Biochemist: The target is an LHH domain-containing protein from Bacteroidaceae, possibly just one domain of it, and the binder is a 70-residue minibinder.

The target sequence is: METFRKKIQQMTGWSDTVVNAIQCEAEARIYIGAGLKETTVNGKPALIQPRIDPNYQMPEWWIKEHGEKWRGWTNSDLMGEGYPPHDENGDPYELHHIGQLTDSPLAELTWSQHREGENYAVLHTTEDYSDIDRRAFEKEKAAHWRARYQANM

The starting binder is: NKKRLILVKIILLIEQIYNLLEELKETKDKKKYEETKKRIERKTKSLIYNILLYVFGVTKKEFEEFLKKN

Folding the sequences together gives this model.
């Protein structure tokens, strides 16, 4: 326990708040492999993407699936409205509560980092018994992206 | 394969519970001790559910009904 947390903190420099929310080494490897960086968002630590392209425009396949109203929208426009920005593949970034703990830091993950291979299972071991409030989380997500927009991310 | 991913969850939950039990031995702060106990309880519940799902195909609803009776 102390060994994997100490190792991760030495590798990353992440705060105690972040490291203590991580449940196992496999979880940490997802965040490290994603290149996530710790910053403060809305007064709380978060693991954020190292770069999000603010000028990325919604791709044609997204517009065809979600409507013409999104044509011309950039990631900056989306974040200003509290919507998630999109990654290089055109998928929206997903927010994950580290360790699936109520009030834990958020991690910004691409669709692939969140769901490919074993990653979803690794990140959601207690999903069936997590007490994260779904309505509160939707508000938290919107507030997160607005704050990231205001910080000129 | 769905069954393989359930098995991954089981293995990781066992590891996570073991790690929290080791933390509990060294926890002196009463508040942190109680919080760690709650985390272990939730993970143990998830572990039992995932084992029953893996072995018997028990749904979450069926598991919750069992818990209410016992």
């Amino acid at each position: 326990m102390e060994t994997f947390r100490k190792k991760i903190q030495q590798m990353t420099g992440w705060s105690d708040t972040v490291v203590n929310a991580i449940q196992c080494e496999a979880e940490a490897r997802i965040y490290i492999g994603a290149g996530l960086k710790e910053t403060t968002v809305n007064g709380k630590p978060a693991l954020i993407q190292p770069r999000i392209d603010p000028n990325y425009q919604m791709p044609e396949w997204w517009i065809k699936e979600h409507g013409e109203k999104w044509r011309g929208w950039t990631n900056s426009d989306l974040m200003g409205e509290g919507y998630p920005p999109h990654d290089e593949n055109g998928d929206p970034y997903e927010l994950h509560h580290i360790g699936q703990l109520t009030d834990s830091p958020l991690a910004e993950l691409t669709w692939s980092q969140h769901r490919e291979g074993e990653n979803y299972a690794v990140l959601h071991t207690t999903e069936d018994y997590s007490d994260i409030d779904r309505r509160a989380f939707e508000k938290e997500k919107a507030a997160h992206w607005r704050a990231r927009y205001q910080a000129n991310m | 394969n769905k069954k393989r991913l359930i098995l991954v969850k089981i293995i990781l939950l066992i590891e996570q519970i073991y790690n929290l039990l080791e933390e509990l031995k060294e926890t002196k702060d009463k508040k942190k001790y109680e919080e760690t106990k709650k985390r272990i309880e939730r993970k143990t519940k998830s572990l039992i559910y995932n084992i029953l799902l893996y072995v018997f195909g028990v749904t979450k609803k069926e598991f919750e009904e069992f818990l209410k009776k016992n």

Where do they meet?

Structural biologist: The site includes target helix residues R5, E118, A121 and V122, loop residue Q23, and the loop around T125. Binder helix 1 runs across these, while helices 2 and 3 reach toward target Y129. All structures and binding outcomes here are computed, not measured.

Biochemist: Suppose K9M/L13V were present. Would binding be poorer?

Structural biologist: Yes, it is predicted to be far poorer. On helix 1, binder K9 rests against target A121 and T125, and binder L13 also meets that threonine. The variant has no reliable pose, so contacts cannot explain the loss. The starting design stays.

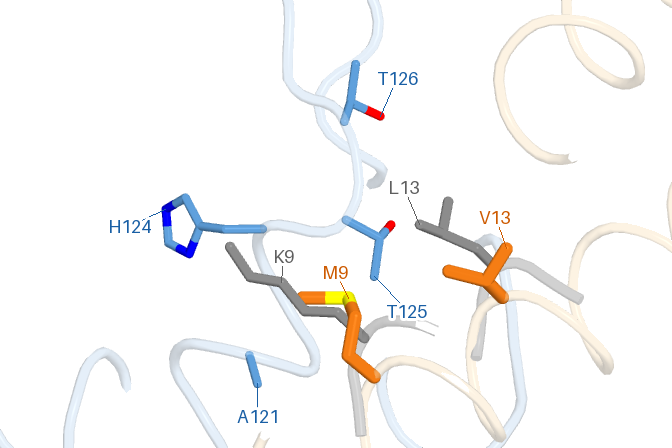
K9M/L13V is shown near target A121 and T125, with old side chains gray, new ones orange and target residues blue. Dashes in these pictures mark polar contacts in a single prediction; the text counts only contacts that most of the models share.

Biochemist: What is the expected effect of V8L/Q16K?

Structural biologist: It is expected to diminish binding greatly. In helix 1, V8 touches target E118, while Q16 lies against target Q23 and hydrogen-bonds to target T125. Lysine may be a poor substitute in that bond, but the variant cannot be placed with confidence, and either mutation could be responsible.

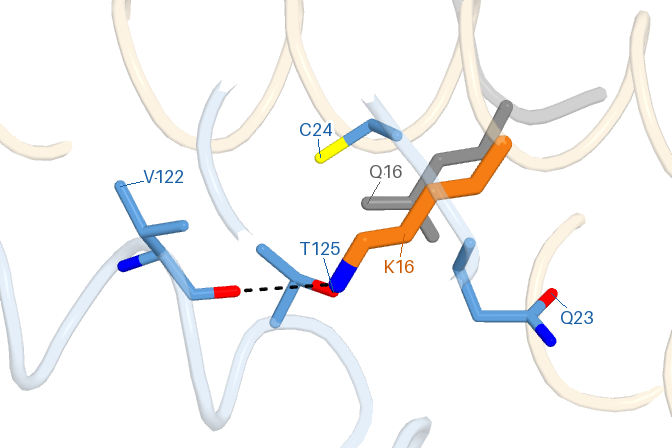
Q16K is shown with target Q23, C24, V122 and T125.

Biochemist: Is E23W/S46Q expected to increase affinity?

Structural biologist: No, a decrease is expected. Binder E23, in helix 1, forms a salt bridge with target R5; tryptophan only leans on target R5 and N20. In helix 2, S46Q keeps contact with target T126 but loses a hydrogen bond to the target's T125 backbone. These polar losses may outweigh contacts gained elsewhere.

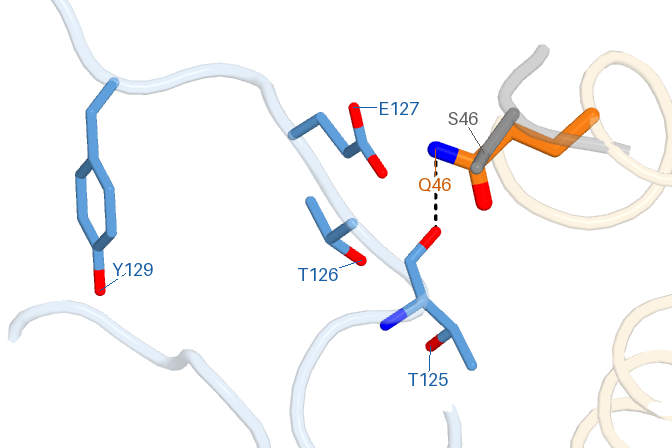
S46Q is shown beside target T125, T126, E127 and Y129.

Biochemist: Does L13H/R39K make a better or a worse binder?

Structural biologist: A much worse one, by prediction. Binder L13 contacts target T125. R39, on helix 2, hydrogen-bonds to target Q23 and touches target L101, though it sits near the like-charged target R5. No dependable pose emerges for the variant, leaving the cause open.

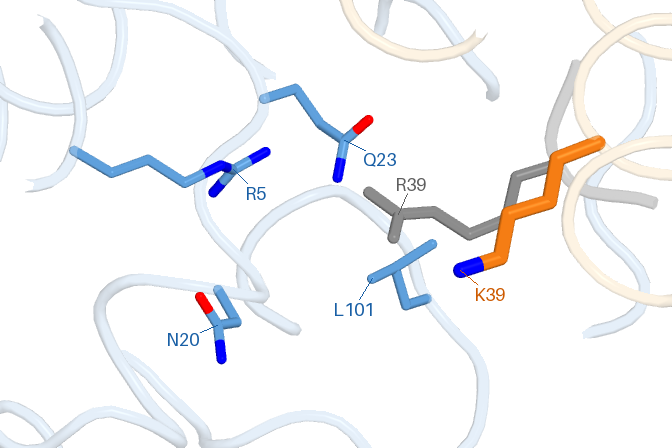
R39K is shown among target R5, N20, Q23 and L101.

Biochemist: Does L12T/K45Y retain less affinity than the starting design?

Structural biologist: No, it is predicted to hold more, and becomes the best design so far. On helix 1, T12 touches target V122 and T125 as leucine did. On helix 2, K45Y gives up steady contact with target Y129. Elsewhere, some contacts fade, while binder E15 gains contact with target C24 and a hydrogen bond to the target's E25 backbone. Perhaps the smaller threonine lets helix 1 settle differently, but neither mutation is tested alone.

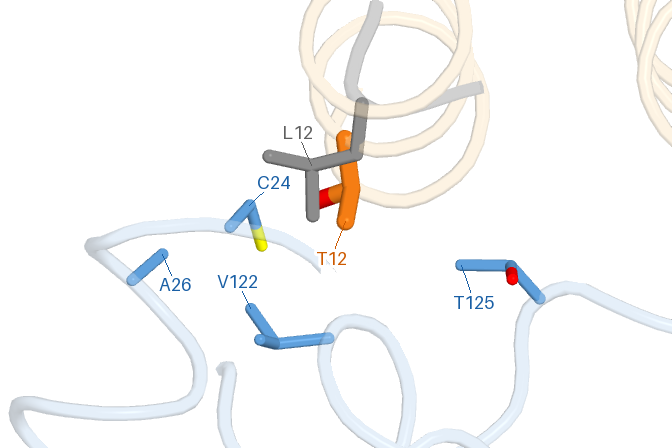
L12T is shown with target C24, A26, V122 and T125.

Biochemist: Would adding N19T/K43L tighten or loosen the grip?

Structural biologist: Neither, the predictions suggest, so it is not kept. On helix 1, N19T retains contact with target F4 but loses a hydrogen bond to the target's Q23 backbone, which seems dispensable. Position 43, on helix 2, only grazes the target as lysine or leucine.

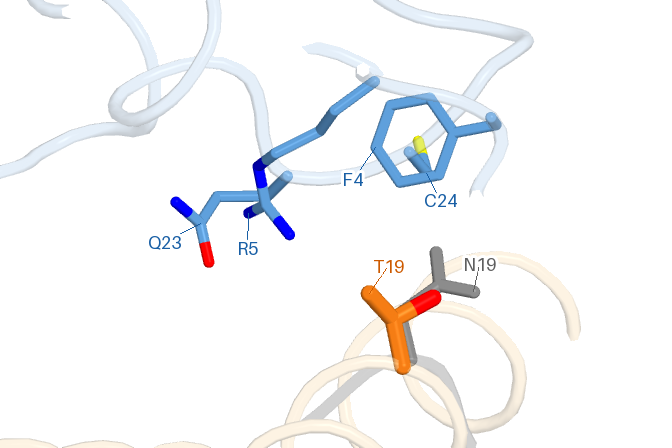
N19T is shown near target F4, R5, Q23 and C24.

Biochemist: Suppose K31E/S46A were present. Would the binder be poorer?

Structural biologist: No, it is predicted to be better, and both mutations join L12T/K45Y in the best design so far. Both lie in helix 2. Position 31 has no lasting target contact either way, and position 46 merely brushes the target's T125 loop before and after. Alanine favors helices and might steady this one, but the contacts do not explain the gain.

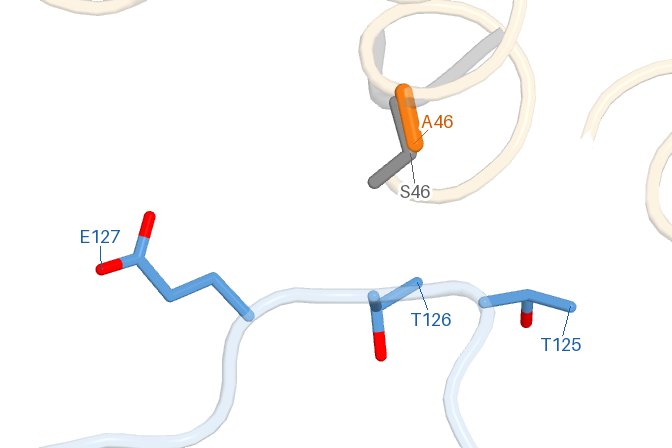
S46A is shown beside target T125, T126 and E127.

Biochemist: What should L13H/Q16S do to binding?

Structural biologist: It is expected to diminish it sharply. Binder L13 and Q16 both sit against target T125, with the glutamine hydrogen-bonding to it and also touching target Q23 and C24. Serine may be too short to span those loops, though there is no trustworthy pose to confirm that.

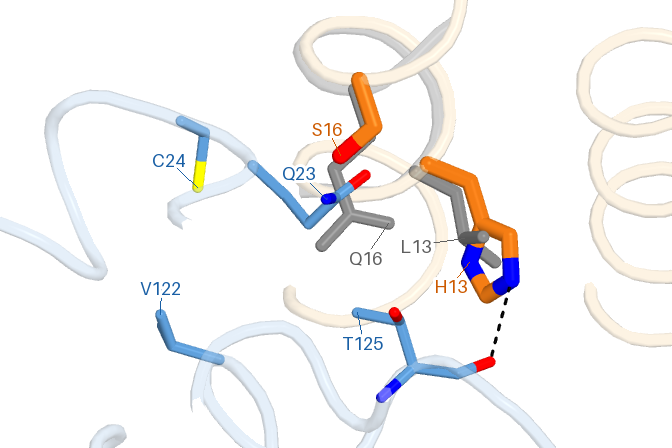
L13H/Q16S is shown with target Q23, C24, V122 and T125.

Biochemist: Is R4Y/K9F expected to raise affinity?

Structural biologist: No, a large decrease is expected. Early in helix 1, R4 forms a salt bridge with target E118, and K9 contacts target A121. Two flexible, positive side chains become bulky rings, which may fit poorly, but where the variant sits is uncertain.

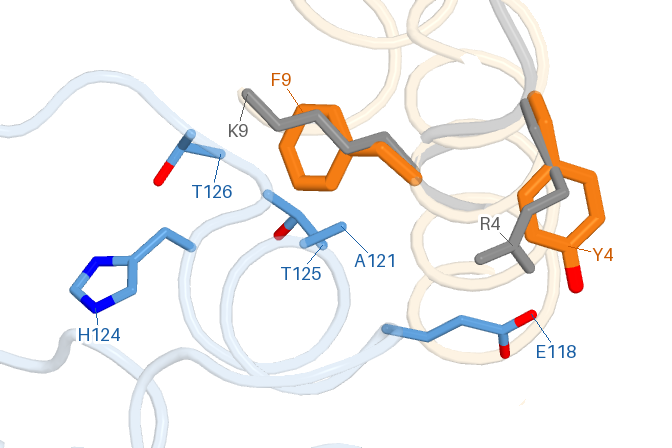
R4Y/K9F is laid onto the earlier design's pose, near target E118, A121 and T125.

Biochemist: Is the binder better or worse with K9I/L13H?

Structural biologist: Far worse, as modelled. Binder I9 scarcely reaches target A121, where lysine rested. Binder H13 keeps leucine's contact with target T125 and adds a hydrogen bond to its backbone. That bond may not repay the cost of taking a polar ring out of water, or the loss may come from replacing the lysine.

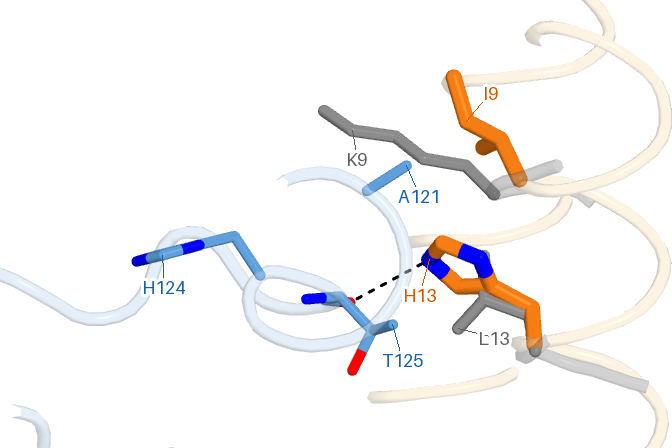
K9I/L13H is shown against target A121, H124 and T125.

Biochemist: Does L5F/L20H retain less affinity than the best design so far?

Structural biologist: Yes, it is predicted to retain less. On helix 1, L5F shifts from target E118 to target Y120 and A121. L20H turns a glancing contact with target Q23 into a hydrogen bond; binder K43 also gains one there, while binder R39 loses its own. The rearrangement may be unfavorable, but no single contact explains it.

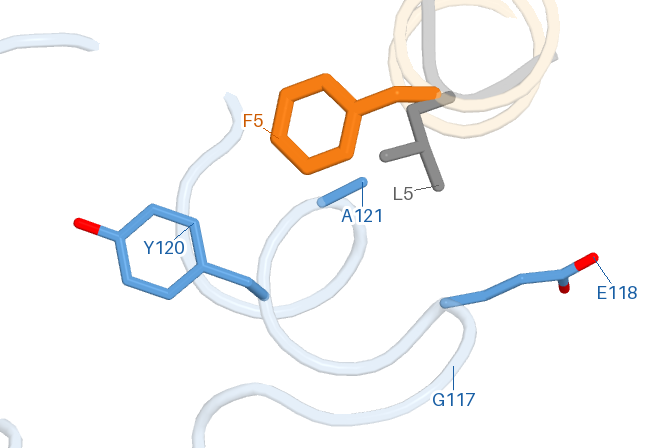
L5F is shown with target G117, E118, Y120 and A121.

Biochemist: Would R4H/E23Q tighten or loosen the grip?

Structural biologist: Likely neither, by prediction, and it is not carried forward. Binder H4 replaces the salt bridge to target E118 with a hydrogen bond and close contact. Binder Q23 only skims target R5, glutamate's former salt-bridge partner. Neither charge pair appears essential.

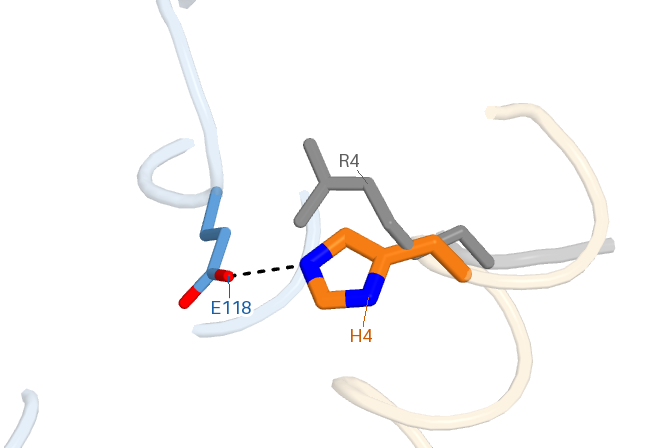
R4H is shown beside target E118.

Biochemist: Suppose the binder carried N19H/L20S. Would it bind more poorly?

Structural biologist: No, it is computed to be about as good, so the best design so far stands. Binder H19 still meets target F4 without asparagine's hydrogen bond to the target's Q23 backbone, echoing N19T. Binder S20, like leucine, hardly reaches target Q23, so there is probably little to lose.

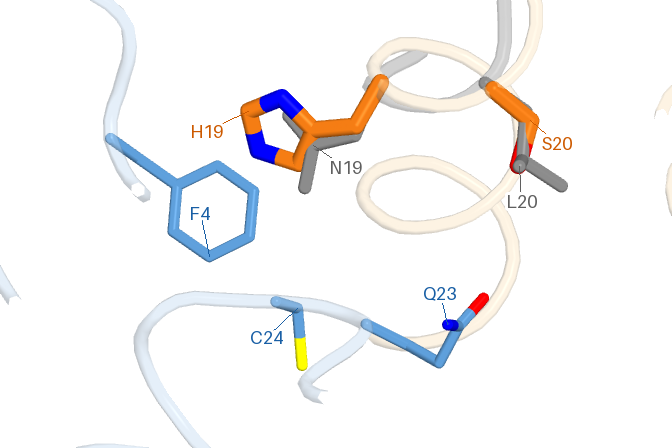
N19H/L20S is shown near target F4, Q23 and C24.

Biochemist: What effect is expected from V8K/K43F?

Structural biologist: Diminished binding is expected. Binder K8 keeps valine's contacts with target E118 and A121, reaches target V122 and forms a salt bridge with target E118. Binder F43 settles against target Q23 and T126, which lysine only brushed. However, binder R39 loses its hydrogen bond to target Q23. That, or partly burying a charge, might offset the added contacts.

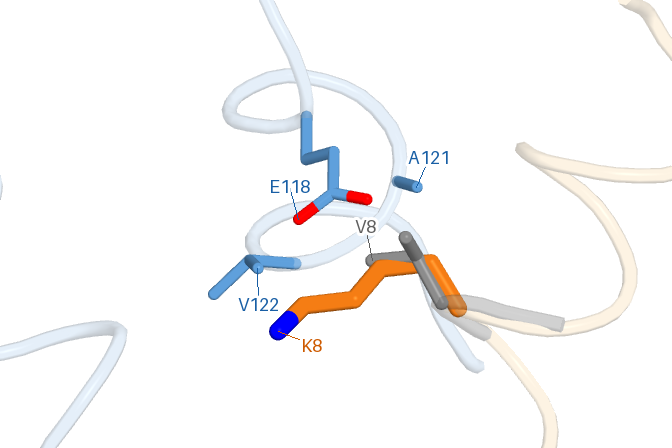
V8K is shown with target E118, A121 and V122.

Biochemist: Should E15H/Q16L increase affinity?

Structural biologist: No, a steep drop is expected. In helix 1, E15H loses its contact with target C24 and its hydrogen bond to the target's E25 backbone. Q16L keeps only target Q23, and leucine's side chain cannot hydrogen-bond to target T125. Those losses seem to outweigh any relief of repulsion between binder E15 and target E25.

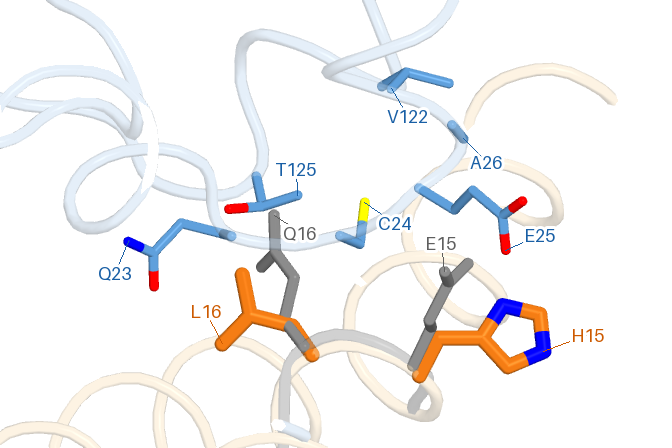
E15H/Q16L is shown among target Q23, C24, E25 and T125.

Biochemist: Does K9L/R39V give a better or a worse binder?

Structural biologist: A worse one is predicted. Binder L9 keeps contact with target A121 and adds target T125, but R39V trades its hydrogen bond to target Q23 for contact with target L101. Binder V8 also slips off target A121, and binder Q16 lies less snugly against target T125. The new hydrophobic contacts apparently fail to compensate.

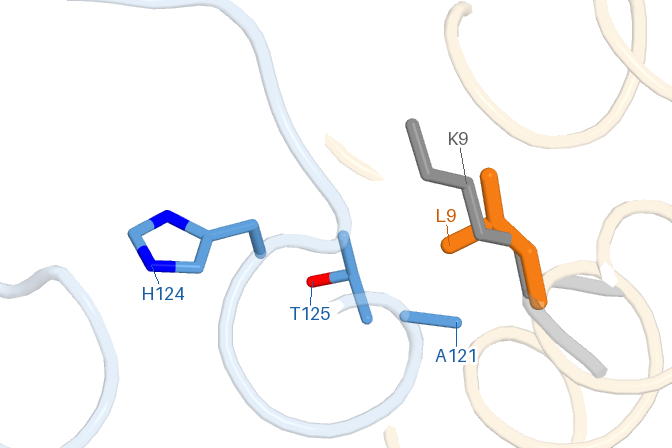
K9L is shown beside target A121, H124 and T125.

Biochemist: Which design is best overall?

Structural biologist: The one carrying L12T/K31E/K45Y/S46A. It is predicted to bind far better than the start, with a confidently modelled interface.

Its sequence is: NKKRLILVKIITLIEQIYNLLEELKETKDKEKYEETKKRIERKTYALIYNILLYVFGVTKKEFEEFLKKN

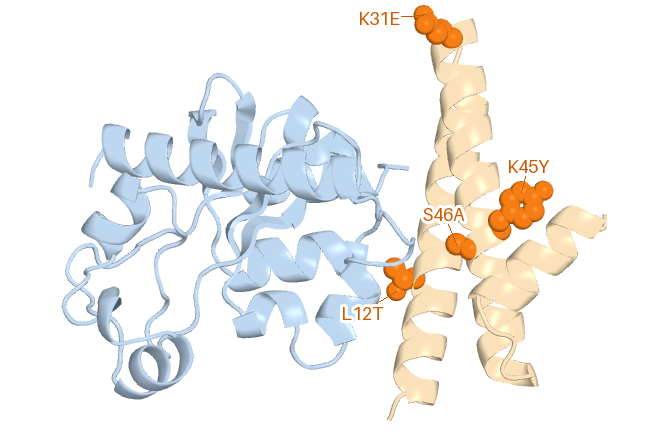
The final complex shows the target in pale blue and the binder in pale orange, with side chains that differ from the start as orange spheres.

Biochemist: What does this target want from a binder?

Structural biologist: The predictions favor an interface carried by helix 1, though paired mutations make each assignment tentative. At its center, they favor hydrophobic L13 and hydrogen-bonding Q16 against target T125, with T12 alongside and E15 reaching the target's E25 backbone. They also favor compact V8 and flexible, charged K9 against target A121, and helix 2's R39 hydrogen-bonding to target Q23. Binder E31, Y45 and A46 accompany gains while making little or no contact.

Binder positions 4, 19 and 23 tolerate some polar replacements. The predictions disfavor designs that replace L13 or Q16, make position 9 hydrophobic, enlarge position 8 or lose R39's hydrogen bond, even when new contacts appear in exchange.